# Mutating a nanobody against a DapH/DapD/GlmU-related protein

The target is a DapH/DapD/GlmU-related protein from Anaerococcus.

Target sequence: MEYAYPINVGDNVWIGAGVTINPGVSIGENSVIGSSSVVTKDIPANSLAFGNPCRVIRKITEDDKLTNYNR

Starting nanobody, numbered sequentially rather than by an antibody scheme: QVQLVESGGGLVQAGDSLRLSCAASGRTSSLVAMAWFRQAPGKEREFVAAIFSIGDATYYADSVRGRFTISKDNAKNTVNLRMNSLKSEDTAIYYCAATSNDNIDFDDLEGTFDYWGQGTQVTVSS

A model of the two together, with the target as the first chain:
């Protein structure tokens, strides 16, 4: 196992199944990352993001915070 | 398999509104996105709008943002496209598309979608 650049994940982040996070990426708190996403750049806090490459689609809302995201 | 049927196309005047519907049937529970694409005569098919199951997130091509609204009626397994302020440039065959593949390629959205309807014609006269 090789550790070159750390991955930082903030509090209360939901990550779907099969997500790939590149070395050195930070994912801000309260964010939701959709399944099968490839996260190549930092994700700001409170983001709903997904895709390959992963894109921030919108900010997290109160409805999102009440939702249990499944992988 | 998923079957998609578009409806609501027609002939309208510039500035009018029109609503397209896409009914999905078959194995629809695994769908993660539905979208509209369009193809004008002599042009390549282009992305218009999508709605994703995650967060009911919507995504629009720049050319239609602010004029078109995509929405979903889960009770009827339908996706609608409300088109306001129509221009002659919006004249095209509009296709409904869907995918169960959650590997969304935002650089090739057309390639992400596996299921396609037969299309409905929208003609905007000046």
């Amino acid at each position: 196992m090789e550790y070159a650049y750390p991955i930082n994940v903030g509090d209360n982040v939901w990550i779907g199944a099969g997500v790939t996070i590149n070395p050195g990426v930070s994912i801000g708190e309260n964010s939701v990352i959709g399944s099968s996403s490839v996260v190549t750049k930092d994700i700001p806090a409170n983001s709903l993001a997904f895709g390959n490459p992963c894109r921030v689609i919108r900010k997290i809302t109160e409805d999102d915070k009440l939702t249990n995201y499944n992988r | 398999q998923v079957q998609l049927v578009e409806s609501g196309g027609g002939l309208v005047q510039a500035g009018d509104s029109l609503r397209l519907s896409c009914a999905a049937s078959g194995r629809t529970s695994s769908l993660v996105a539905m979208a509209w694409f369009r193809q004008a005569p002599g042009k390549e098919r282009e992305f218009v709008a999508a709605i994703f199951s995650i967060g009911d997130a919507t995504y629009y091509a720049d050319s239609v943002r602010g004029r078109f609204t995509i929405s979903k009626d889960n009770a009827k397994n339908t996706v609608n496209l409300r088109m306001n302020s129509l221009k002659s440039e919006d004249t095209a065959i509009y296709y409904c598309a869907a995918t169960s593949n959650d590997n969304i390629d935002f650089d090739d959205l057309e390639g992400t979608f596996d299921y396609w309807g037969q299309g409905t014609q929208v003609t905007v006269s000046s």

All structures and binding outcomes here are predictions, with no affinity measurements behind them.

1. The first design makes the mutation G111A in the nanobody's CDR3 loop, and it ranks about level with the start. Neither glycine nor alanine holds a consistent contact with the target here, so the added methyl group appears to have nothing to work with. The starting design remains the running best.

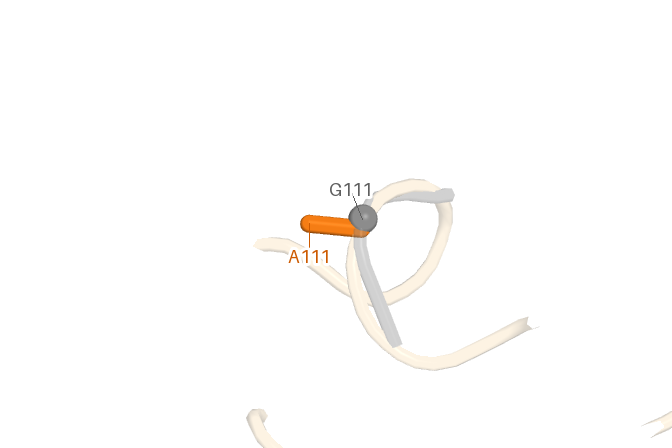
G111A, with no target residue near enough to draw; close-ups show the old side chain in gray, the new one in orange and target residues in blue. These views use one predicted model apiece and draw its polar contacts as dashes; a bond that most other predictions lack is treated as absent in the text.

2. F52L, in CDR2, brings a large predicted loss. The binder's Phe52 rests against the target's Phe50, whereas the leucine variant cannot be placed reliably on the target. Leucine is still hydrophobic but has no flat ring, which suggests that the aromatic pairing matters, although there are no dependable new contacts to check that against. Phe52 stays.

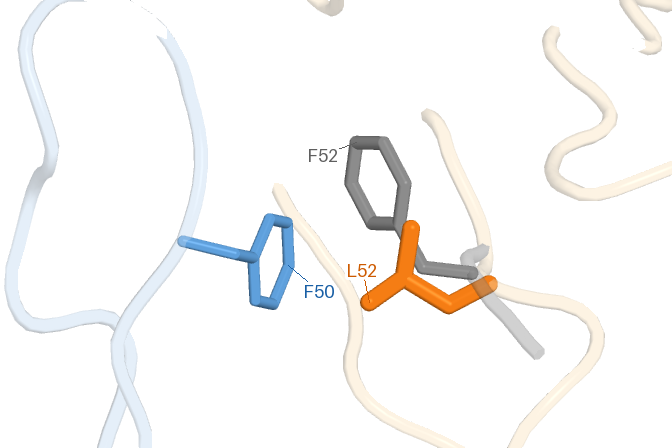
F52L beside target Phe50, with the variant laid onto the earlier design's pose.

3. With F106W in CDR3, the nanobody is a better predicted binder. Phe106 lies against the target's Phe50, Gly51, Arg55 and Ile57. Tryptophan keeps those partners and extends to Asn52 and Pro53. The residue also forms hydrogen bonds to the backbone of target Phe50 and Pro53, and its own backbone pairs with that of Asn52. A broader ring system with an NH donor plausibly suits this patch, which offers both side-chain surface and accessible backbone. The salt bridge from binder Asp107 to target Arg55 is lost, but the trade appears worthwhile, and this design becomes the running best.

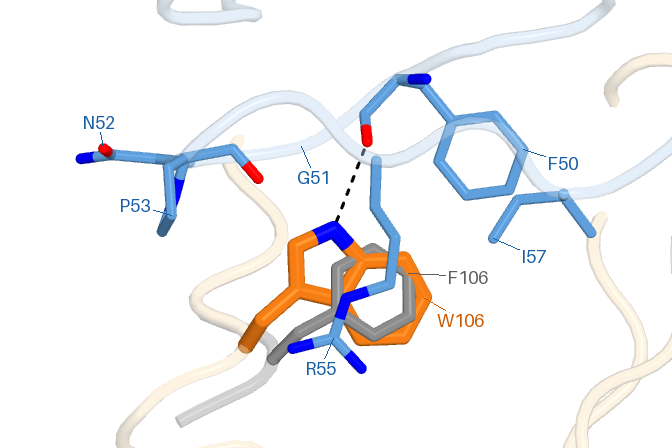
F106W among target Phe50, Gly51, Asn52, Pro53, Arg55 and Ile57.

4. Adding D105N in CDR3 to the Trp106 design leaves the ranking essentially unchanged. Aspartate only grazes the target's Asn52, and asparagine does the same. The negative charge seems to matter little at this position, and the mutation is not carried forward.

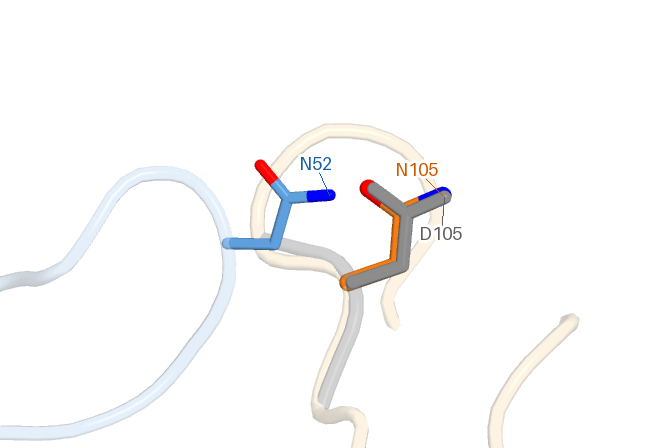
D105N next to target Asn52.

5. N103D, also in CDR3, is computed to be strongly unfavorable. Binder Asn103 makes only light contact with the target's Ser36 and Asn52. With aspartate, the nanobody shifts on the target and the residue brushes Ser35 instead. The swap adds a negative charge and removes a hydrogen-bond donor, either of which might disturb the loop, but such faint contacts do not explain so large a loss. Asn103 is retained.

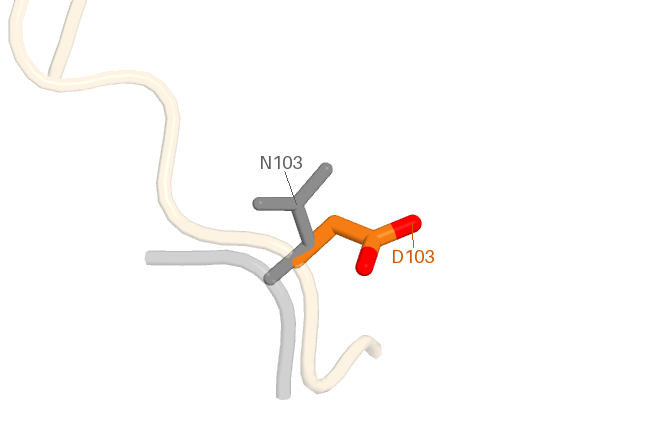
N103D, with the old binder laid onto the new pose and no target residue near enough to draw.

6. Next comes G55L in CDR2, a predicted gain over the running best. Binder Gly55 offers only a backbone hydrogen bond to the target's Arg58. Leucine preserves that bond and adds a side chain that nestles against target Val32, Leu48 and Asp64. Covering this partly hydrophobic surface, which glycine cannot reach, is the likely benefit. Elsewhere, binder Tyr59 now leans on target Arg55, while binder Ile54 leaves target Tyr69 and Trp106 loses its hydrogen bond to the target's Pro53 backbone. The running best now carries both F106W and G55L.

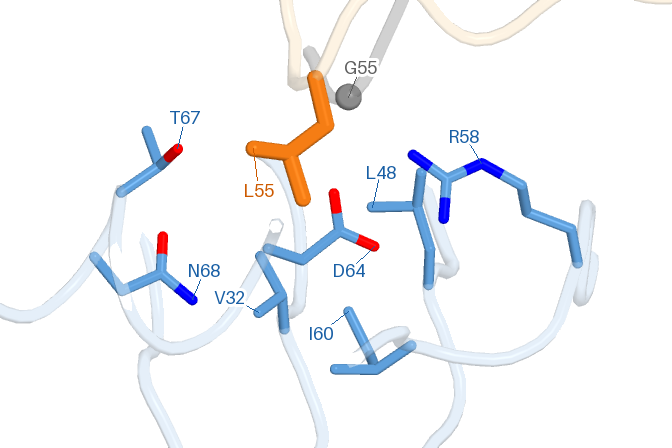
G55L with target Val32, Leu48, Arg58, Ile60, Asp64, Thr67 and Asn68.

7. The design with D102G in CDR3 ranks worse than this double mutant. Binder Asp102 sits against the target's Ser35 and hydrogen-bonds to Ser36, but glycine hardly reaches either loop residue. The neighboring binder Asn103 picks up a hydrogen bond to Ser36, apparently without making up the difference. The missing side chain is a likely cause, and glycine may also loosen CDR3. Asp102 stays.

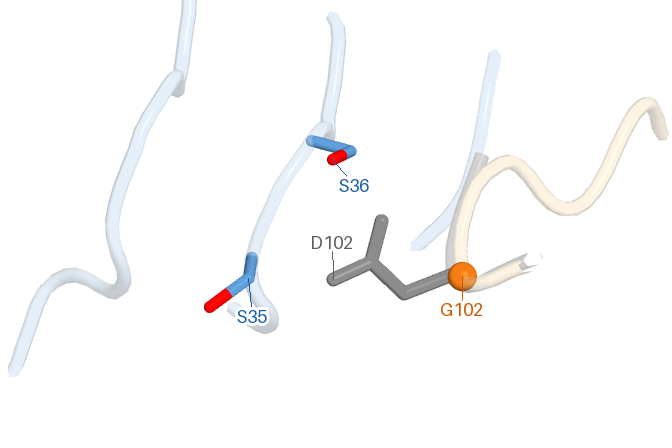
D102G beside target Ser35 and Ser36.

8. W106L in CDR3 gives a poorer predicted binder. Of the broad target patch that tryptophan covers, leucine retains only Arg55, and the hydrogen bonds to the Phe50 and Asn52 backbone disappear. Binder Ala57 and Tyr59 also lose their packing against target Phe50 and Arg55, respectively. Binder Ile104 comes into contact with Phe50 and the Asp107 salt bridge returns, but these do not seem to replace the large ring. Trp106 is kept.

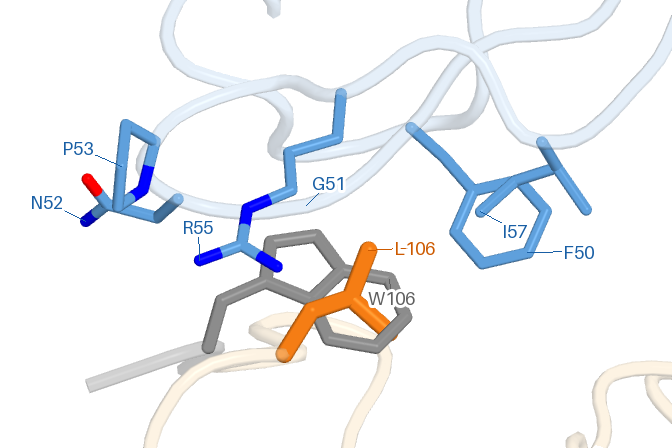
W106L among target Phe50, Gly51, Asn52, Pro53, Arg55 and Ile57.

9. D105N is tried again, now with Leu55 present, and is computed to be about neutral. As before, both the old and new residues merely skim the target's Asn52. Agreement in two backgrounds supports the idea that this CDR3 position accepts either an acid or an amide. The running best is unchanged.

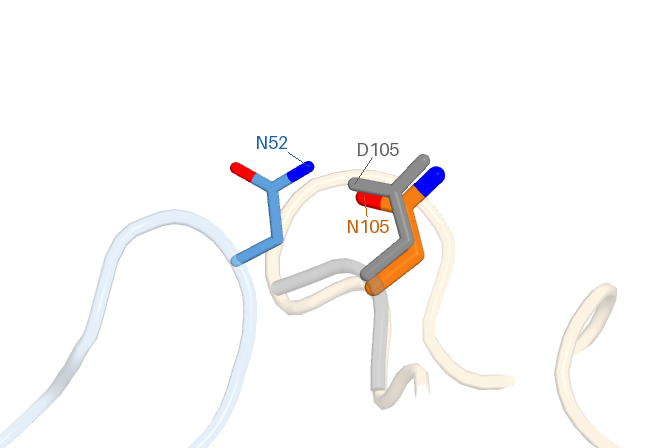
D105N and the nearby target Asn52.

10. Putting methionine into CDR3 with W106M produces a predicted loss. The flexible side chain still meets the target's Gly51, Asn52, Pro53 and Arg55, and the backbone pairing with Asn52 survives. However, it misses Phe50 and Ile57 and makes no hydrogen bond to the Phe50 backbone. At target Arg55, binder Asp107 regains its salt bridge and Tyr59 loses its packing. Covering only part of the patch appears insufficient, so tryptophan stays.

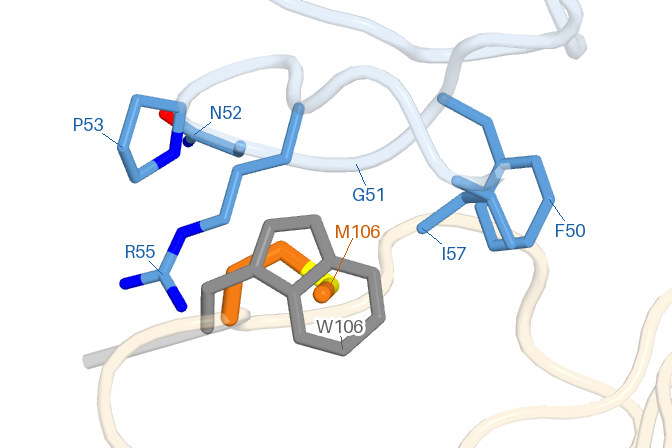
W106M with target Phe50, Gly51, Asn52, Pro53, Arg55 and Ile57.

11. W106T, at the same position, ranks far worse than the running best. Threonine keeps the backbone pairing with target Asn52 and hydrogen-bonds to the Pro53 backbone, but its packing shrinks to Gly51 and Arg55. Binder Ala57 parts from target Phe50, and Tyr59 loses both its hydrogen bond and its packing with target Arg55. A small polar residue probably leaves too much surface uncovered, and the mutation is dropped. The binder's Asp107 salt bridge is present with Phe, Leu, Met and Thr at 106, yet each ranks below tryptophan, so that bridge is a poor guide to the outcome.

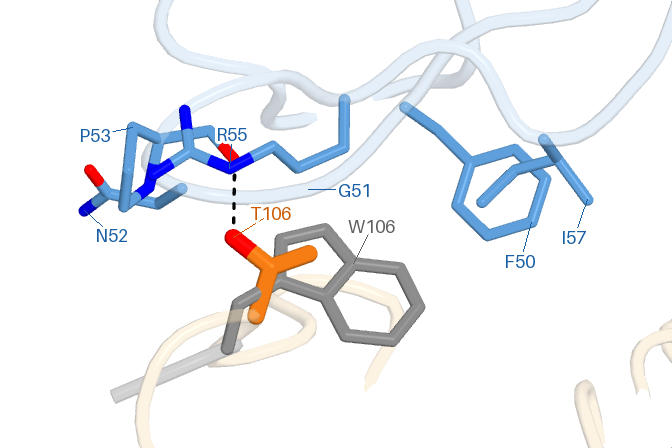
W106T among target Phe50, Gly51, Asn52, Pro53, Arg55 and Ile57.

12. Back in CDR2, F52M is computed to be highly unfavorable. Methionine still contacts the target's Phe50, as phenylalanine does. Meanwhile, binder Trp106 recovers its hydrogen bond to the target's Pro53 backbone, and Tyr59 stops leaning on target Arg55. These changes alone hardly account for the size of the loss. One reading is that a flexible chain cannot match the fit of a rigid ring against Phe50. The binder keeps Phe52.

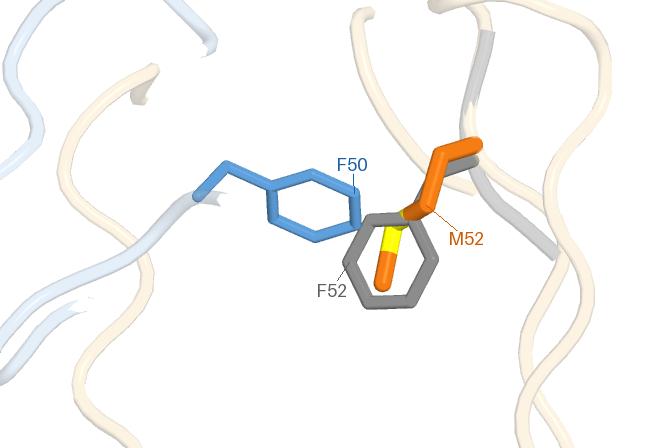
F52M next to target Phe50.

13. The CDR2 mutation A57L makes a much poorer predicted binder. Alanine touches just the target's Phe50, while leucine reaches Leu48, Phe50, Ile57 and Arg58, and binder Ile104 also gains contact with Phe50. But binder Leu55 loses its backbone hydrogen bond to target Arg58, and Tyr59 and Trp106 lose packing against target Arg55 and Asn52, respectively. The extra bulk may act as a wedge, making contacts of its own while spoiling those around it. Ala57 remains.

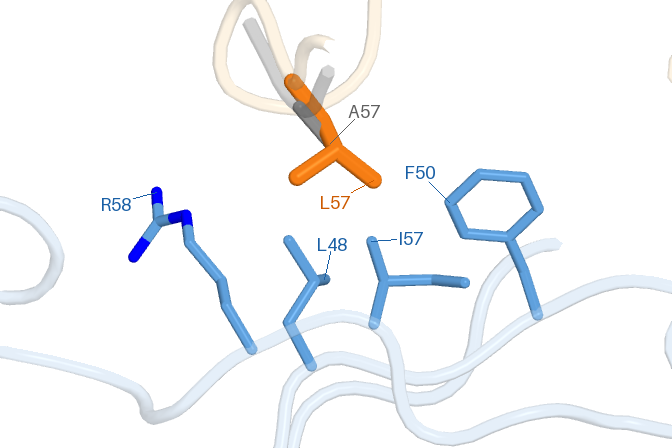
A57L with target Leu48, Phe50, Ile57 and Arg58.

14. F52Y adds a hydroxyl to the CDR2 ring, and the design ranks worse. Tyrosine maintains the contact with target Phe50, which binder Ile104 now joins. Binder Trp106 regains its bond to the target's Pro53 backbone, while Tyr59 loses packing against target Arg55. The loss is smaller than with leucine or methionine, consistent with a preference for an aromatic ring. The hydroxyl finds no hydrogen-bond partner on the target and may be costly to accommodate. The mutation is not kept.

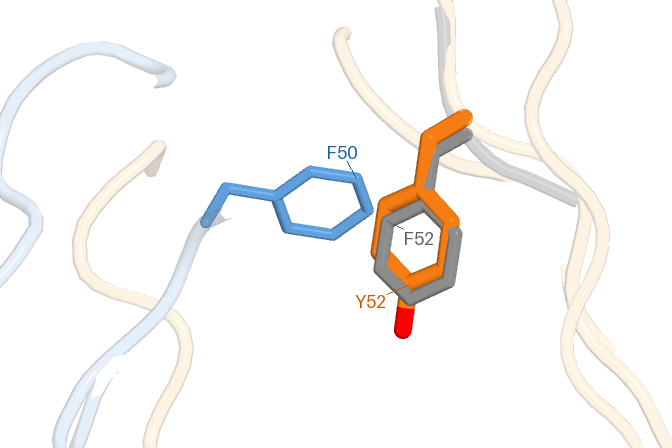
F52Y beside target Phe50.

15. D102S in CDR3 yields no clear predicted gain or loss. Serine reproduces what aspartate does, lying against the target's Ser35 and hydrogen-bonding to Ser36. Taken with the glycine result, this suggests that the position needs a small hydrogen-bonding side chain, with the charge being optional. The running best keeps Asp102.

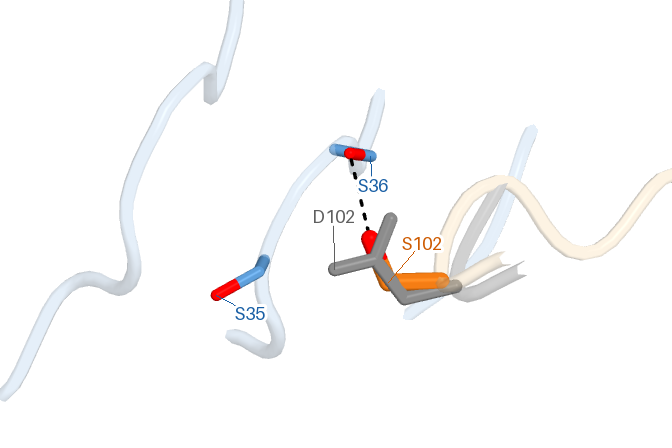
D102S next to target Ser35 and Ser36.

16. Y59R, in CDR2, is computed to be unfavorable. Binder Tyr59 both hydrogen-bonds to the target's Arg55 and rests against it. Arginine replaces those interactions with a positive charge close to another positive charge. Repulsion and the lost contacts probably outweigh the hydrogen bond that binder Trp106 regains with the target's Pro53 backbone. Tyr59 stays.

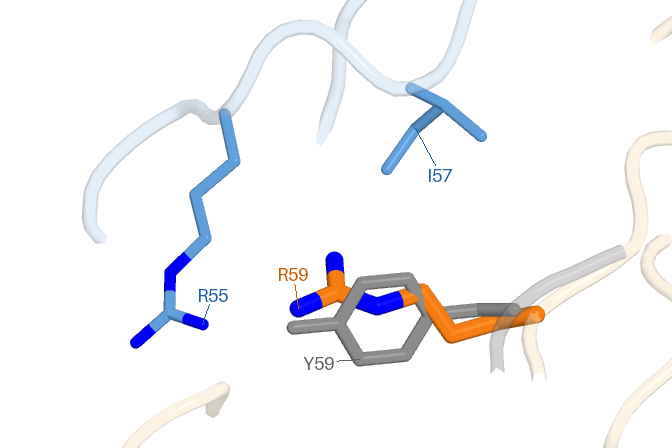
Y59R with target Arg55 and Ile57.

17. F52L returns, this time alongside Leu55 and Trp106, and ranks far worse than the running best. Here leucine does sit against the target's Phe50, but binder Ala57 and Trp106 both lose their packing with that ring, as does Tyr59 with target Arg55. New contacts from binder Ile104 to Phe50 and from Trp106 to the target's Pro53 backbone do not rescue the design. Phenylalanine may help seat the other binder residues around Phe50, and it is retained.

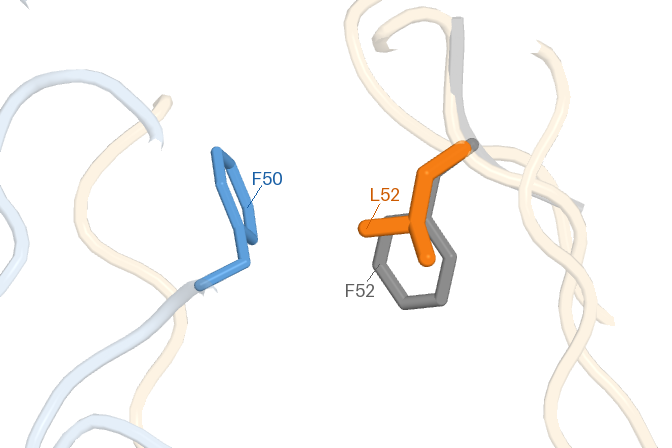
F52L next to target Phe50.

The best design overall is the sixth, carrying G55L and F106W. It ranks far better than the starting nanobody, and its interface is predicted with confidence.

Final sequence: QVQLVESGGGLVQAGDSLRLSCAASGRTSSLVAMAWFRQAPGKEREFVAAIFSILDATYYADSVRGRFTISKDNAKNTVNLRMNSLKSEDTAIYYCAATSNDNIDWDDLEGTFDYWGQGTQVTVSS

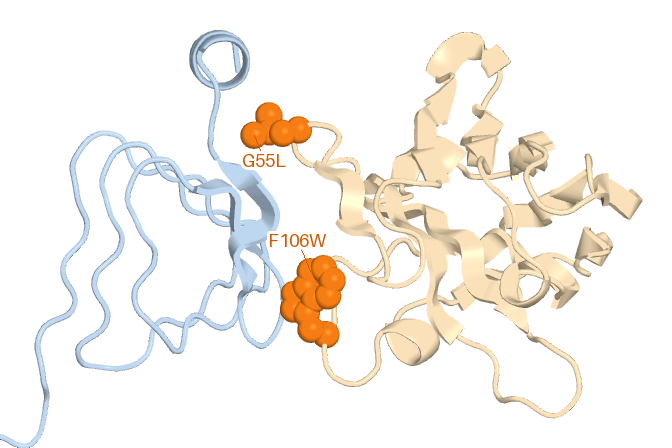
The whole final complex, with the target in pale blue, the binder in pale orange and the side chains changed by G55L and F106W as orange spheres.

The predictions favor a binder that surrounds the target's Phe50 with closely fitting side chains, supplied here by Phe52, Ile54 and Ala57 in CDR2 and Trp106 in CDR3. Among the residues tried, binder position 52 does best with a plain aromatic ring, and 57 with a small side chain. Position 106 favors tryptophan, which spans the target surface from Phe50 to Ile57 and hydrogen-bonds to its backbone.

Around that core, the predictions favor leucine over glycine at binder position 55, where it reaches target Val32, Leu48 and Asp64 while preserving the backbone bond to Arg58. Binder Tyr59 suits the target's Arg55, and either aspartate or serine at 102 serves the target's Ser35 and Ser36. Binder Ile104 adds a backbone pairing with target Asn52, though its side chain, like that of Ile54, is untested.

The binder changes to avoid, by these predictions, are replacing Phe52, shrinking Trp106, adding bulk at 57, removing the side chain at 102, and placing a positive charge at 59 or an aspartate at 103. Conservative mutations at 105 and 111 make little computed difference. An added contact or a restored salt bridge is best judged together with what the rest of the interface gives up for it.